The target is a PRC-barrel domain-containing protein from Archaea, possibly a single domain of it.

Target sequence: MVKLILARQLAGRKLITNDGEEIGRLVDILINEKNGKLETLVVEPNPDNLTMRKMKKEEGLVYIPYTAILAASDYVIVDKKSFM

Starting antibody Fv, numbered sequentially along each chain: VH: QVQLVQSGAEVKKPGASVKVSCKASGYTFTHRHINWVRQAPGQGLEWIGVIDPKNGQTWLDQKFKDRVTITVDKSTSTAYMELSSLRSEDTAVYYCARLPTRVVPSAYWGQGTLVTVSS VL: EIVLTQSPATLSLSPGERATLSCRASESLLSDGFNYLNWFQQKPGQPPKLLIHAASSLASGVPSRFSGSGSGTDFTLTISSLEPEDFAVYFCQQFKTKIHTFGGGTKVEIK

Backbone model:
């Protein structure tokens, strides 16, 4: 329950890498509903970001491991090396 | 391109089991649930169940709970639906499908697998 | 279980006419401003094809003569001017929970 509520609160927030690149916006989080673990970030990519232009896209979306998150507040900070 | 390719038609006798396969390609298999839906001749669509390929967790319609097993093989990107204790009313086309989610407004269906149950 | 009731069961019309199809849900499909209702089209011998996502959003590649409206428990699919390829069966589908359901379908046939 708490993890589901937190995941919904993060939806819509911008993702910024640890080196300051705005890579996109979080639109969904895939969870393991058996144990509540967050597994995957579903990102609407910033089309102007060069890193995200190179990322594999599935119907316009980029999928990043949840473990890439370094911090979450008004922005979601991700470790660039965790998903490149 | 996203594709779901199903195994071929089956003819079964009452009391037997059938296992239908659904091979996914064109996307990362673990990113989407696979749904199973059937359609008896001349009838509407009947949802059977769904599987999360990441962890094998399933949700099944109560009608099928005791007779249906849905599984995946991640190494081959293939989902399976097995229906046991077949009856003549199980004669239908069985579809696998990737149905829309709140954020992903697309659907992809397999070509369908006709399962005929006759004595 | 959420029950979807479609009406009419059969709609007999001519090319060029306006078709209006109804789907009613046994409980609200609206949650957090989102309607968990899709429309599918199915022609004989083919799998269903998505027409409308989230009650009103036209799916990719679907002609603009198709539109969806409604919210909560009452939903409508409209075909503004029927083309020959539109004579098919139409299903609504709810995905508010992990347990999905389909409506019984509306067959649109040539008068």
């Amino acid at each position: 329950m708490v993890k589901l509520i937190l995941a919904r609160q993060l939806a819509g927030r911008k993702l910024i890498t640890n080196d300051g690149e705005e890579i996109g916006r979080l639109v969904d989080i895939l969870i393991n509903e058996k144990n509540g673990k967050l597994e995957t970030l579903v990102v609407e990519p910033n089309p102007d970001n060069l890193t995200m232009r190179k990322m594999k896209k599935e119907e316009g979306l980029v999928y990043i491991p949840y473990t890439a998150i370094l911090a979450a507040s008004d922005y979601v900070i991700v470790d660039k090396k965790s998903f490149m | 391109q996203v594709q779901l390719v199903q195994s071929g038609a089956e003819v079964k006798k009452p009391g037997a089991s059938v296992k239908v396969s659904c091979k996914a390609s064109g996307y990362t298999f673990t990113h989407r649930h696979i749904n199973w839906v059937r359609q008896a001749p001349g009838q509407g669509l009947e949802w059977i169940g769904v599987i999360d390929p990441k962890n094998g967790q399933t949700w099944l319609d109560q009608k099928f709970k005791d007779r249906v097993t849905i599984t995946v093989d991640k190494s081959t990107s293939t989902a399976y639906m097995e229906l046991s204790s077949l009856r003549s009313e199980d004669t239908a086309v069985y579809y696998c499908a990737r149905l829309p989610t709140r954020v992903v407004p697309s659907a992809y269906w397999g070509q369908g697998t006709l399962v005929t149950v006759s004595s | 279980e959420i029950v979807l009731t479609q009406s009419p069961a059969t709609l007999s019309l001519s090319p060029g006419e306006r078709a209006t199809l109804s789907c009613r849900a046994s409980e609200s499909l609206l949650s957090d401003g989102f309607n968990y209702l899709n429309w599918f089209q199915q022609k004989p011998g083919q799998p269903p094809k998505l027409l409308i996502h989230a009650a009103s959003s036209l799916a990719s590649g679907v002609p603009s003569r198709f539109s969806g409206s409604g919210s909560g428990t009452d939903f409508t699919l409209t075909i503004s001017s029927l083309e020959p390829e539109d004579f098919a069966v139409y299903f609504c589908q709810q995905f508010k929970t992990k347990i999905h359901t389909f409506g019984g379908g509306t067959k649109v046939e040539i008068k």

All structures and effects described here are computed predictions, and no binding has been measured.

The first step is VH Y27→R + VH R32→T, both in CDR-H1. Their original contacts are unknown, because the starting design, the first template, has no reliable placement on the target. Relative to that template, the pair seems to disfavor complex formation in the prediction. The variant also lacks a dependable pose, so no contact explains the loss.

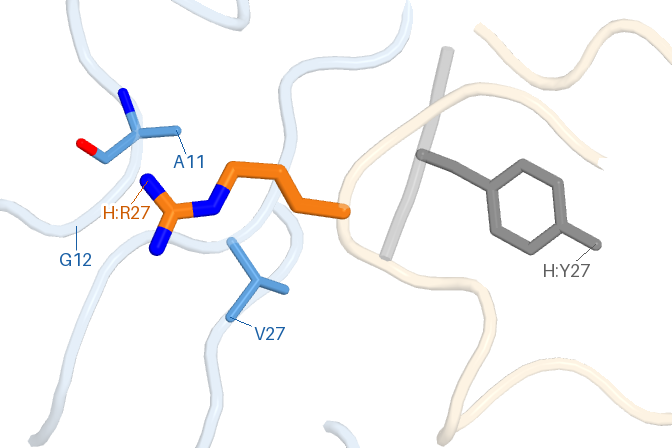
VH Y27→R near target A11, G12 and V27, with the old binder laid onto the new pose, the old side chain gray, the new one orange and target residues blue. Each close-up shows one of several predicted models, with close polar atoms joined by dashes; the text goes by what most predictions agree on, which may be fewer bonds.

VH D52→N removes a negative charge from CDR-H2, at a position with no established partners. Against the template, this variant loses on predicted affinity. Its placement remains uncertain, and the starting design stays.

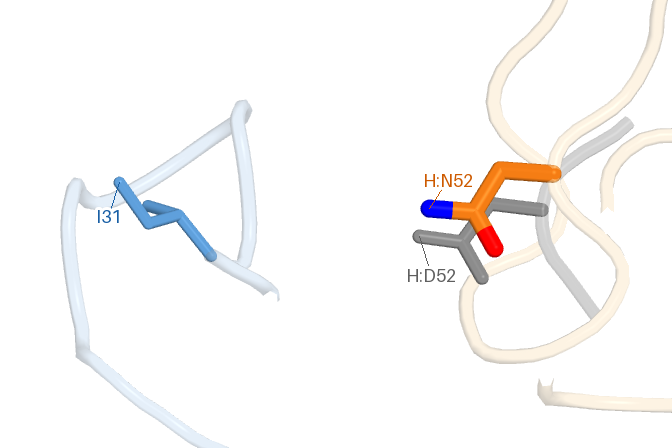
VH D52→N beside target I31.

VH D52→E keeps that charge and lengthens the side chain. The variant is expected to bind less tightly than the template. Again, there is no trustworthy pose from which to infer a cause.

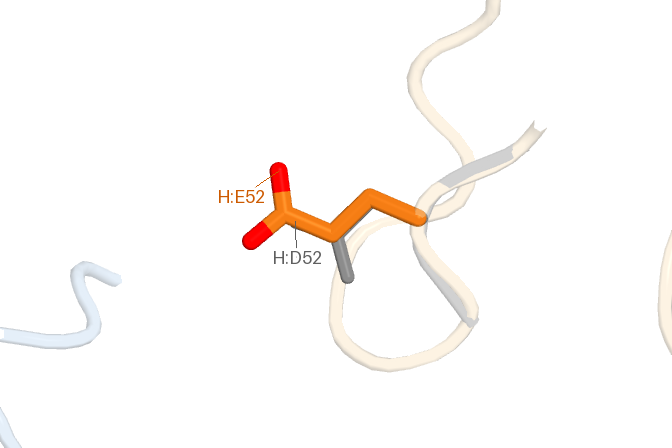
VH D52→E, with the old binder laid onto the new pose and no target residue close enough to draw.

VH Q57→M exchanges a CDR-H2 amide, its contacts likewise unknown, for a flexible nonpolar chain. With this replacement, predicted binding goes up, and the variant becomes the template. A credible pose emerges, with VH M57 resting against target E33 and K34. The methionine probably suits the hydrocarbon stems of these charged loop residues.

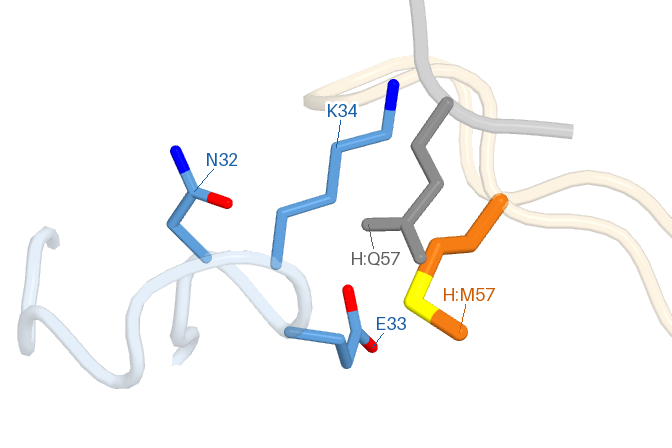
VH Q57→M with target N32, E33 and K34.

Next comes VH H31→R + VH M57→N. The CDR-H1 histidine hydrogen-bonds to target E58 and lies against E58 and Y63, while the methionine covers target E33 and K34. The pair seems to strongly disfavor the modelled complex and is dropped. The pose becomes unreliable again. Lost methionine packing may contribute, but the two effects cannot be separated here.

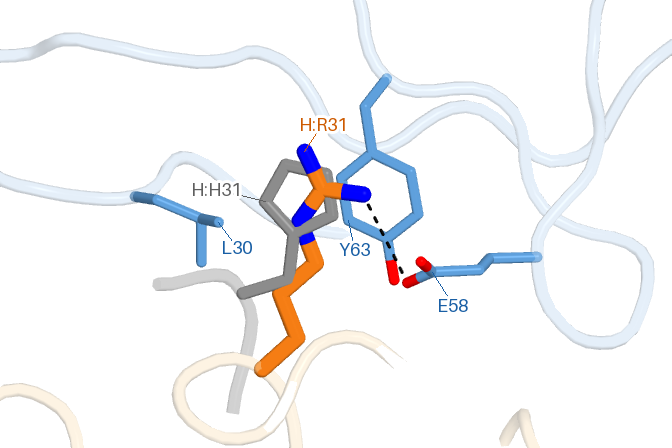
VH H31→R with target L30, E58 and Y63.

VH N55→D alters a CDR-H2 residue that hydrogen-bonds to target E33, leans on K34 and bonds to that lysine through its own backbone. The variant wins on predicted affinity and takes over as the template. VH D55 sits against target N32 and E33, hydrogen-bonds to the E33 backbone and keeps the backbone link to K34. VH D52 now touches target E33, and VL K98 forms a salt bridge with it. A carboxylate accepts hydrogen bonds well from backbone NH groups, which may seat this loop better despite the acidic neighbor.

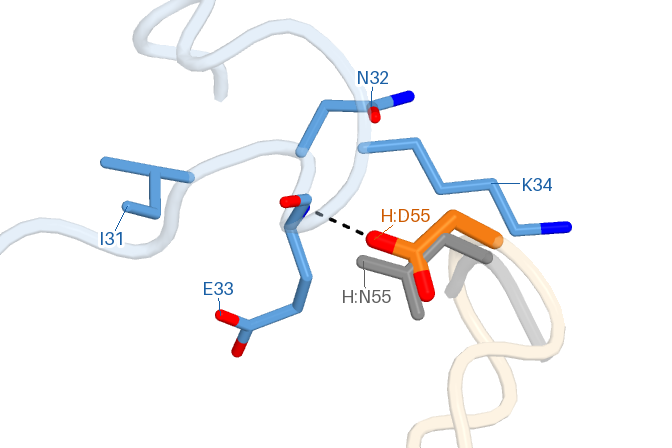
VH N55→D with target I31, N32, E33 and K34.

VH H31→R is now tried alone, replacing the ring that hydrogen-bonds to target E58 and contacts Y63. The variant is predicted to bind less tightly than the template and is set aside. Yet the arginine forms a salt bridge with target E58 and still meets Y63, which gains a hydrogen bond from VH R32. These contacts do not explain the decline; perhaps the compact ring fits better than a long, mobile chain.

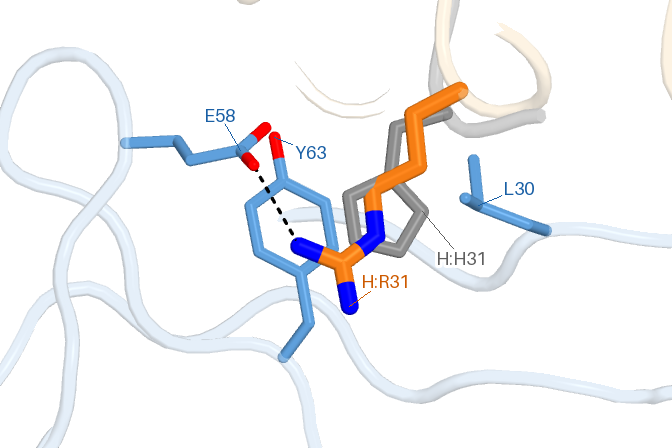
VH H31→R as a single replacement, with target L30, E58 and Y63.

VL H100→Q changes a CDR-L3 residue with no persistent target contact. Predicted binding stays about flat, and the template is retained. The glutamine finds no lasting partner either, consistent with a position outside the interface.

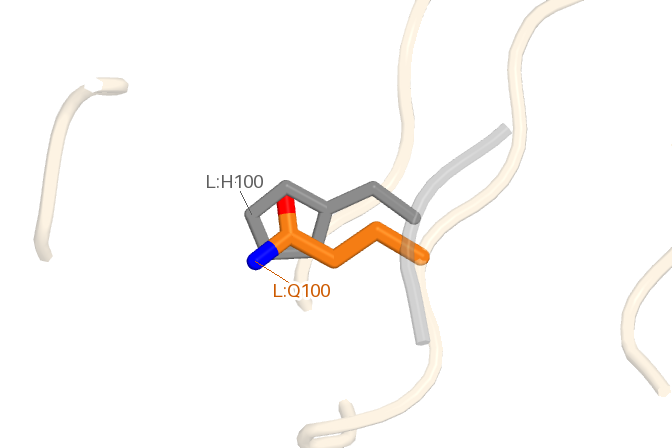
VL H100→Q, with no target residue close enough to draw.

In VH R98→F + VL S31→A, the CDR-H3 arginine starts in a salt bridge with target E59, whereas the CDR-L1 serine has no regular partner. The combination seems to strongly disfavor complex formation in the model and is discarded. No dependable pose remains. Phenylalanine cannot pair with a carboxylate, making it the likelier cause, though this step does not isolate it.

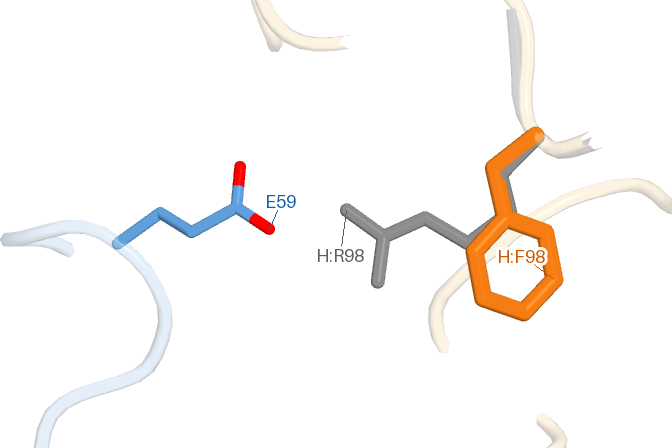
VH R98→F near target E59, with the variant laid onto the earlier design's pose.

VH D52→N returns on the present template, where the aspartate presses against target E33, placing two negative charges close together. The variant wins on predicted affinity and becomes the template. The asparagine keeps the packing and hydrogen-bonds to target E33. VH H31 gains contact with target L30, VH R32 hydrogen-bonds to Y63, and VH K54 trades a hydrogen bond to the target's I31 backbone for a salt bridge with E39. Relief of repulsion is the likely benefit. The same replacement fared worse in the starting design, so its value apparently depends on VH M57 and D55 first establishing the pose.

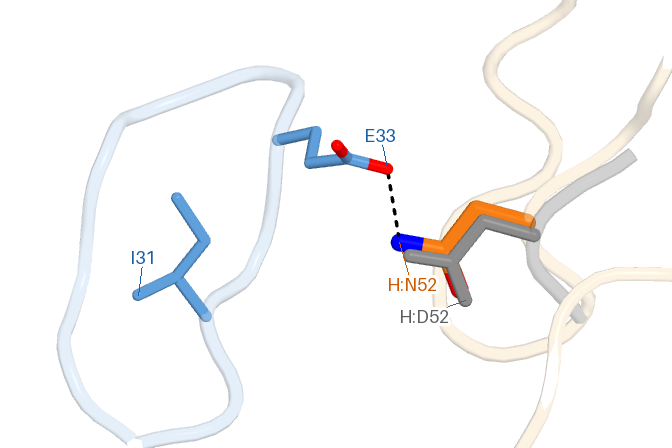
VH D52→N with target I31 and E33.

VH K54→M + VH Y108→F alters the CDR-H2 lysine that lies along and salt-bridges to target E39, and the CDR-H3 tyrosine that hydrogen-bonds to target E59. This variant is expected to bind more tightly than the template, and both replacements are carried forward. VH M54 nestles against target N32 and E39, VH F108 only grazes E59, and VH N52 gains a hydrogen bond to the target's I31 backbone. Closer fit may outweigh the lost polar bonds, but neither replacement can take the credit alone.

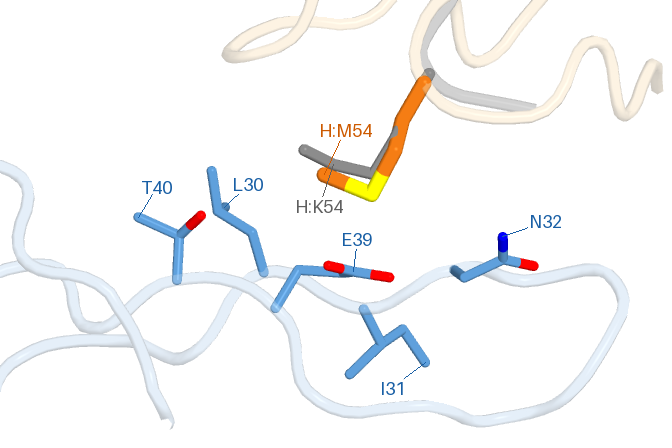
VH K54→M with target L30, I31, N32, E39 and T40.

VH R98→H puts a shorter, mostly neutral side chain in place of the salt-bridge partner of target E59. Predicted binding goes down sharply, so the arginine stays. The histidine makes no sustained contact and the pose shifts: VH H31 leaves target L30, and VH H33 and N52 lose their hydrogen bonds to target E33 and the I31 backbone, respectively. Together with the phenylalanine variant, this suggests that arginine's reach and charge anchor the wider interface.

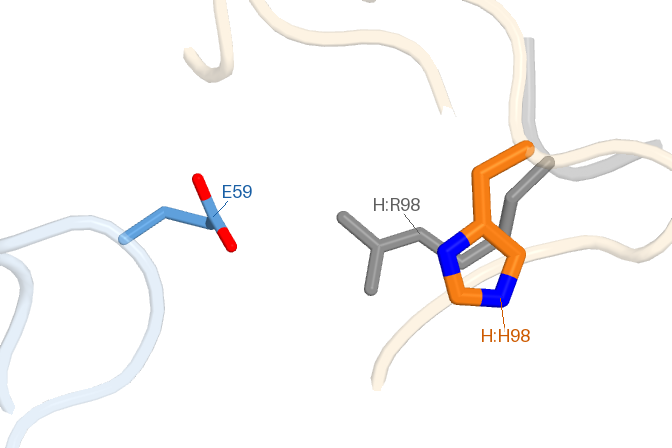
VH R98→H with target E59.

VH M57→D introduces an acid where methionine covers target E33 and K34. Relative to the template, it seems to disfavor the computed complex and is not kept. The aspartate touches only target K34. Shortness and a charge repelled by target E33 probably both count against it, in keeping with the poorer showing of glutamine and the asparagine-containing pair.

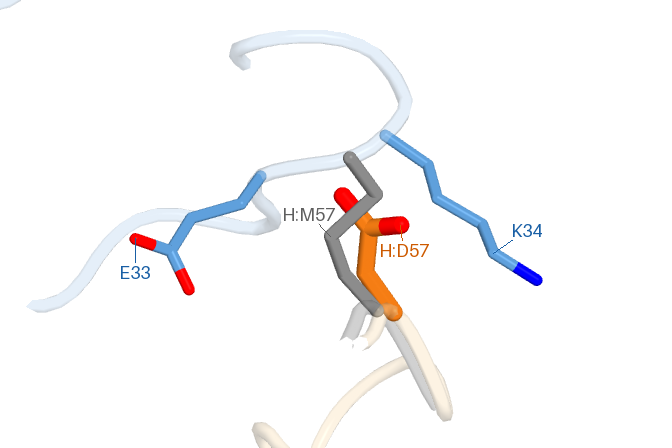
VH M57→D with target E33 and K34.

VH T28→D + VH G56→Y changes a CDR-H1 threonine that hydrogen-bonds to target E58 through side chain and backbone, and a CDR-H2 glycine that just brushes target K34. The variant roughly ties on predicted affinity, leaving the template in place. The aspartate keeps only the backbone bond, and the tyrosine remains marginal. VH Y27 and H31 close onto target E58, while VH N52 loses its bond to the target's I31 backbone and its packing with E33, and VH D55 its packing with K34. Gains and losses may cancel.

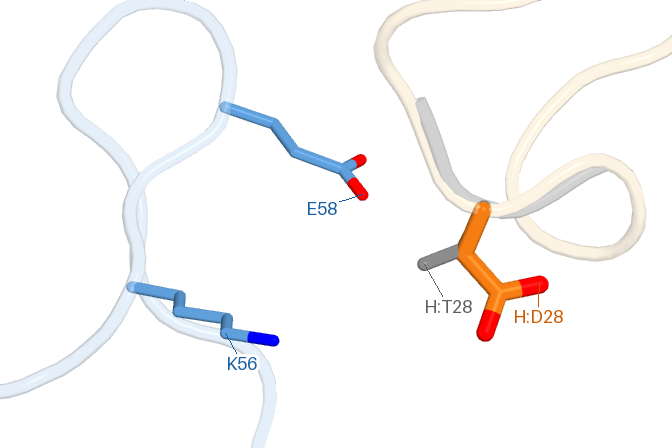
VH T28→D with target K56 and E58.

VH Y27→D replaces a CDR-H1 ring that makes only glancing contact with target E58. The variant is predicted to bind far less tightly than the template and is dropped. Its pose is uncertain. Repulsion from target E58 is possible, but the earlier pair with arginine here also lost ground, so the ring may instead support the shape of its own loop.

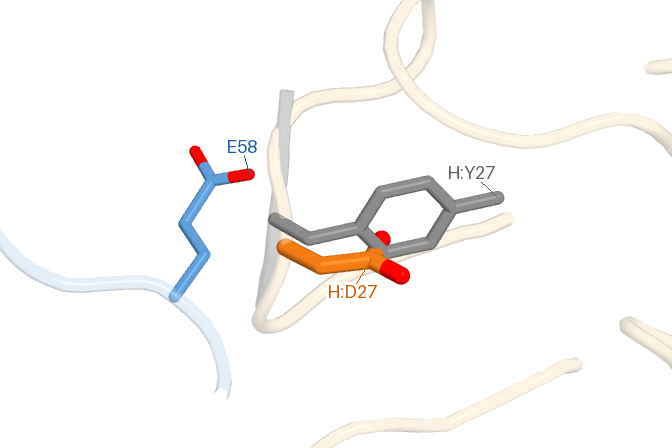
VH Y27→D near target E58, with the variant laid onto the earlier design's pose.

VH V103→I enlarges a CDR-H3 residue resting on target V27 and D28 in a strand. Predicted binding stays roughly level, and the valine is retained. Isoleucine contacts only target V27, while the bond from VH N52 to the target's I31 backbone and the salt bridge from VL D32 to target R8 disappear. The extra bulk seems to add nothing, and those lost links appear individually modest in value.

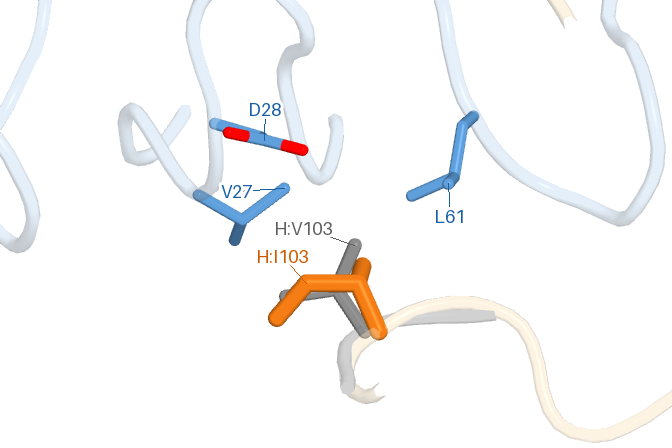
VH V103→I with target V27, D28 and L61.

VH D55→R reverses the charge of a residue fitted against target N32, E33 and K34. The aspartate hydrogen-bonds to the backbone of the latter two, close to the E33 carboxylate, and its own backbone bonds to K34. The replacement seems to strongly disfavor the modelled complex and is rejected. No reliable pose survives. Although arginine could attract target E33, this site apparently needs a short hydrogen-bond acceptor, with aspartate preferred to asparagine.

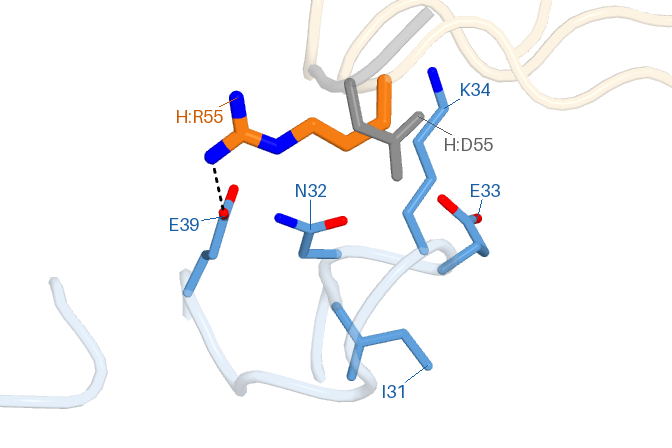
VH D55→R with target I31, N32, E33, K34 and E39.

The best design combines VH D52→N + VH K54→M + VH N55→D + VH Q57→M + VH Y108→F. Its predicted binding is far better than that of the start, and its modelled interface is well defined.

Final sequence: VH: QVQLVQSGAEVKKPGASVKVSCKASGYTFTHRHINWVRQAPGQGLEWIGVINPMDGMTWLDQKFKDRVTITVDKSTSTAYMELSSLRSEDTAVYYCARLPTRVVPSAFWGQGTLVTVSS VL: EIVLTQSPATLSLSPGERATLSCRASESLLSDGFNYLNWFQQKPGQPPKLLIHAASSLASGVPSRFSGSGSGTDFTLTISSLEPEDFAVYFCQQFKTKIHTFGGGTKVEIK

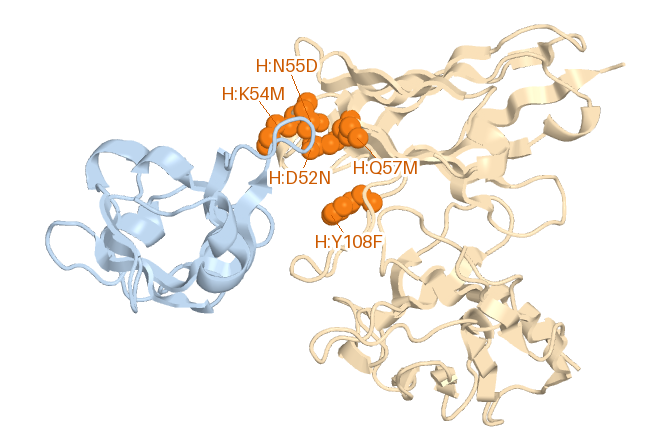
The final complex, with the target pale blue, the binder pale orange and side chains that differ from the start as orange spheres.

The predictions favor a binder that closely surrounds the target loop from N32 to K34. That means a short acceptor for its backbone at VH D55, a neutral amide beside target E33 at VH N52 once the pose is established, and flexible nonpolar cover at VH M57. VH H33, VH W59 and VL K98 complete the setting of target E33 with a hydrogen bond, packing and a salt bridge. VH M54 fits against target N32 and E39, though it was tested only together with VH F108.

At the target's acidic E58–E59 loop, the predictions favor the long cation of VH R98 for E59, accompanied by VH S106, and compact hydrogen-bonding partners for E58 at VH T28 and H31. VH V103 supplies modest nonpolar contact with target V27 and D28, and VL D32 pairs with target R8. They disfavor giving up VH R98 or the ring of VH Y27, placing an acid at VH 57, and putting arginine at VH 31 or 55. Opposite charge alone is a poor guide on this surface, where side-chain length and fit appear to matter as much.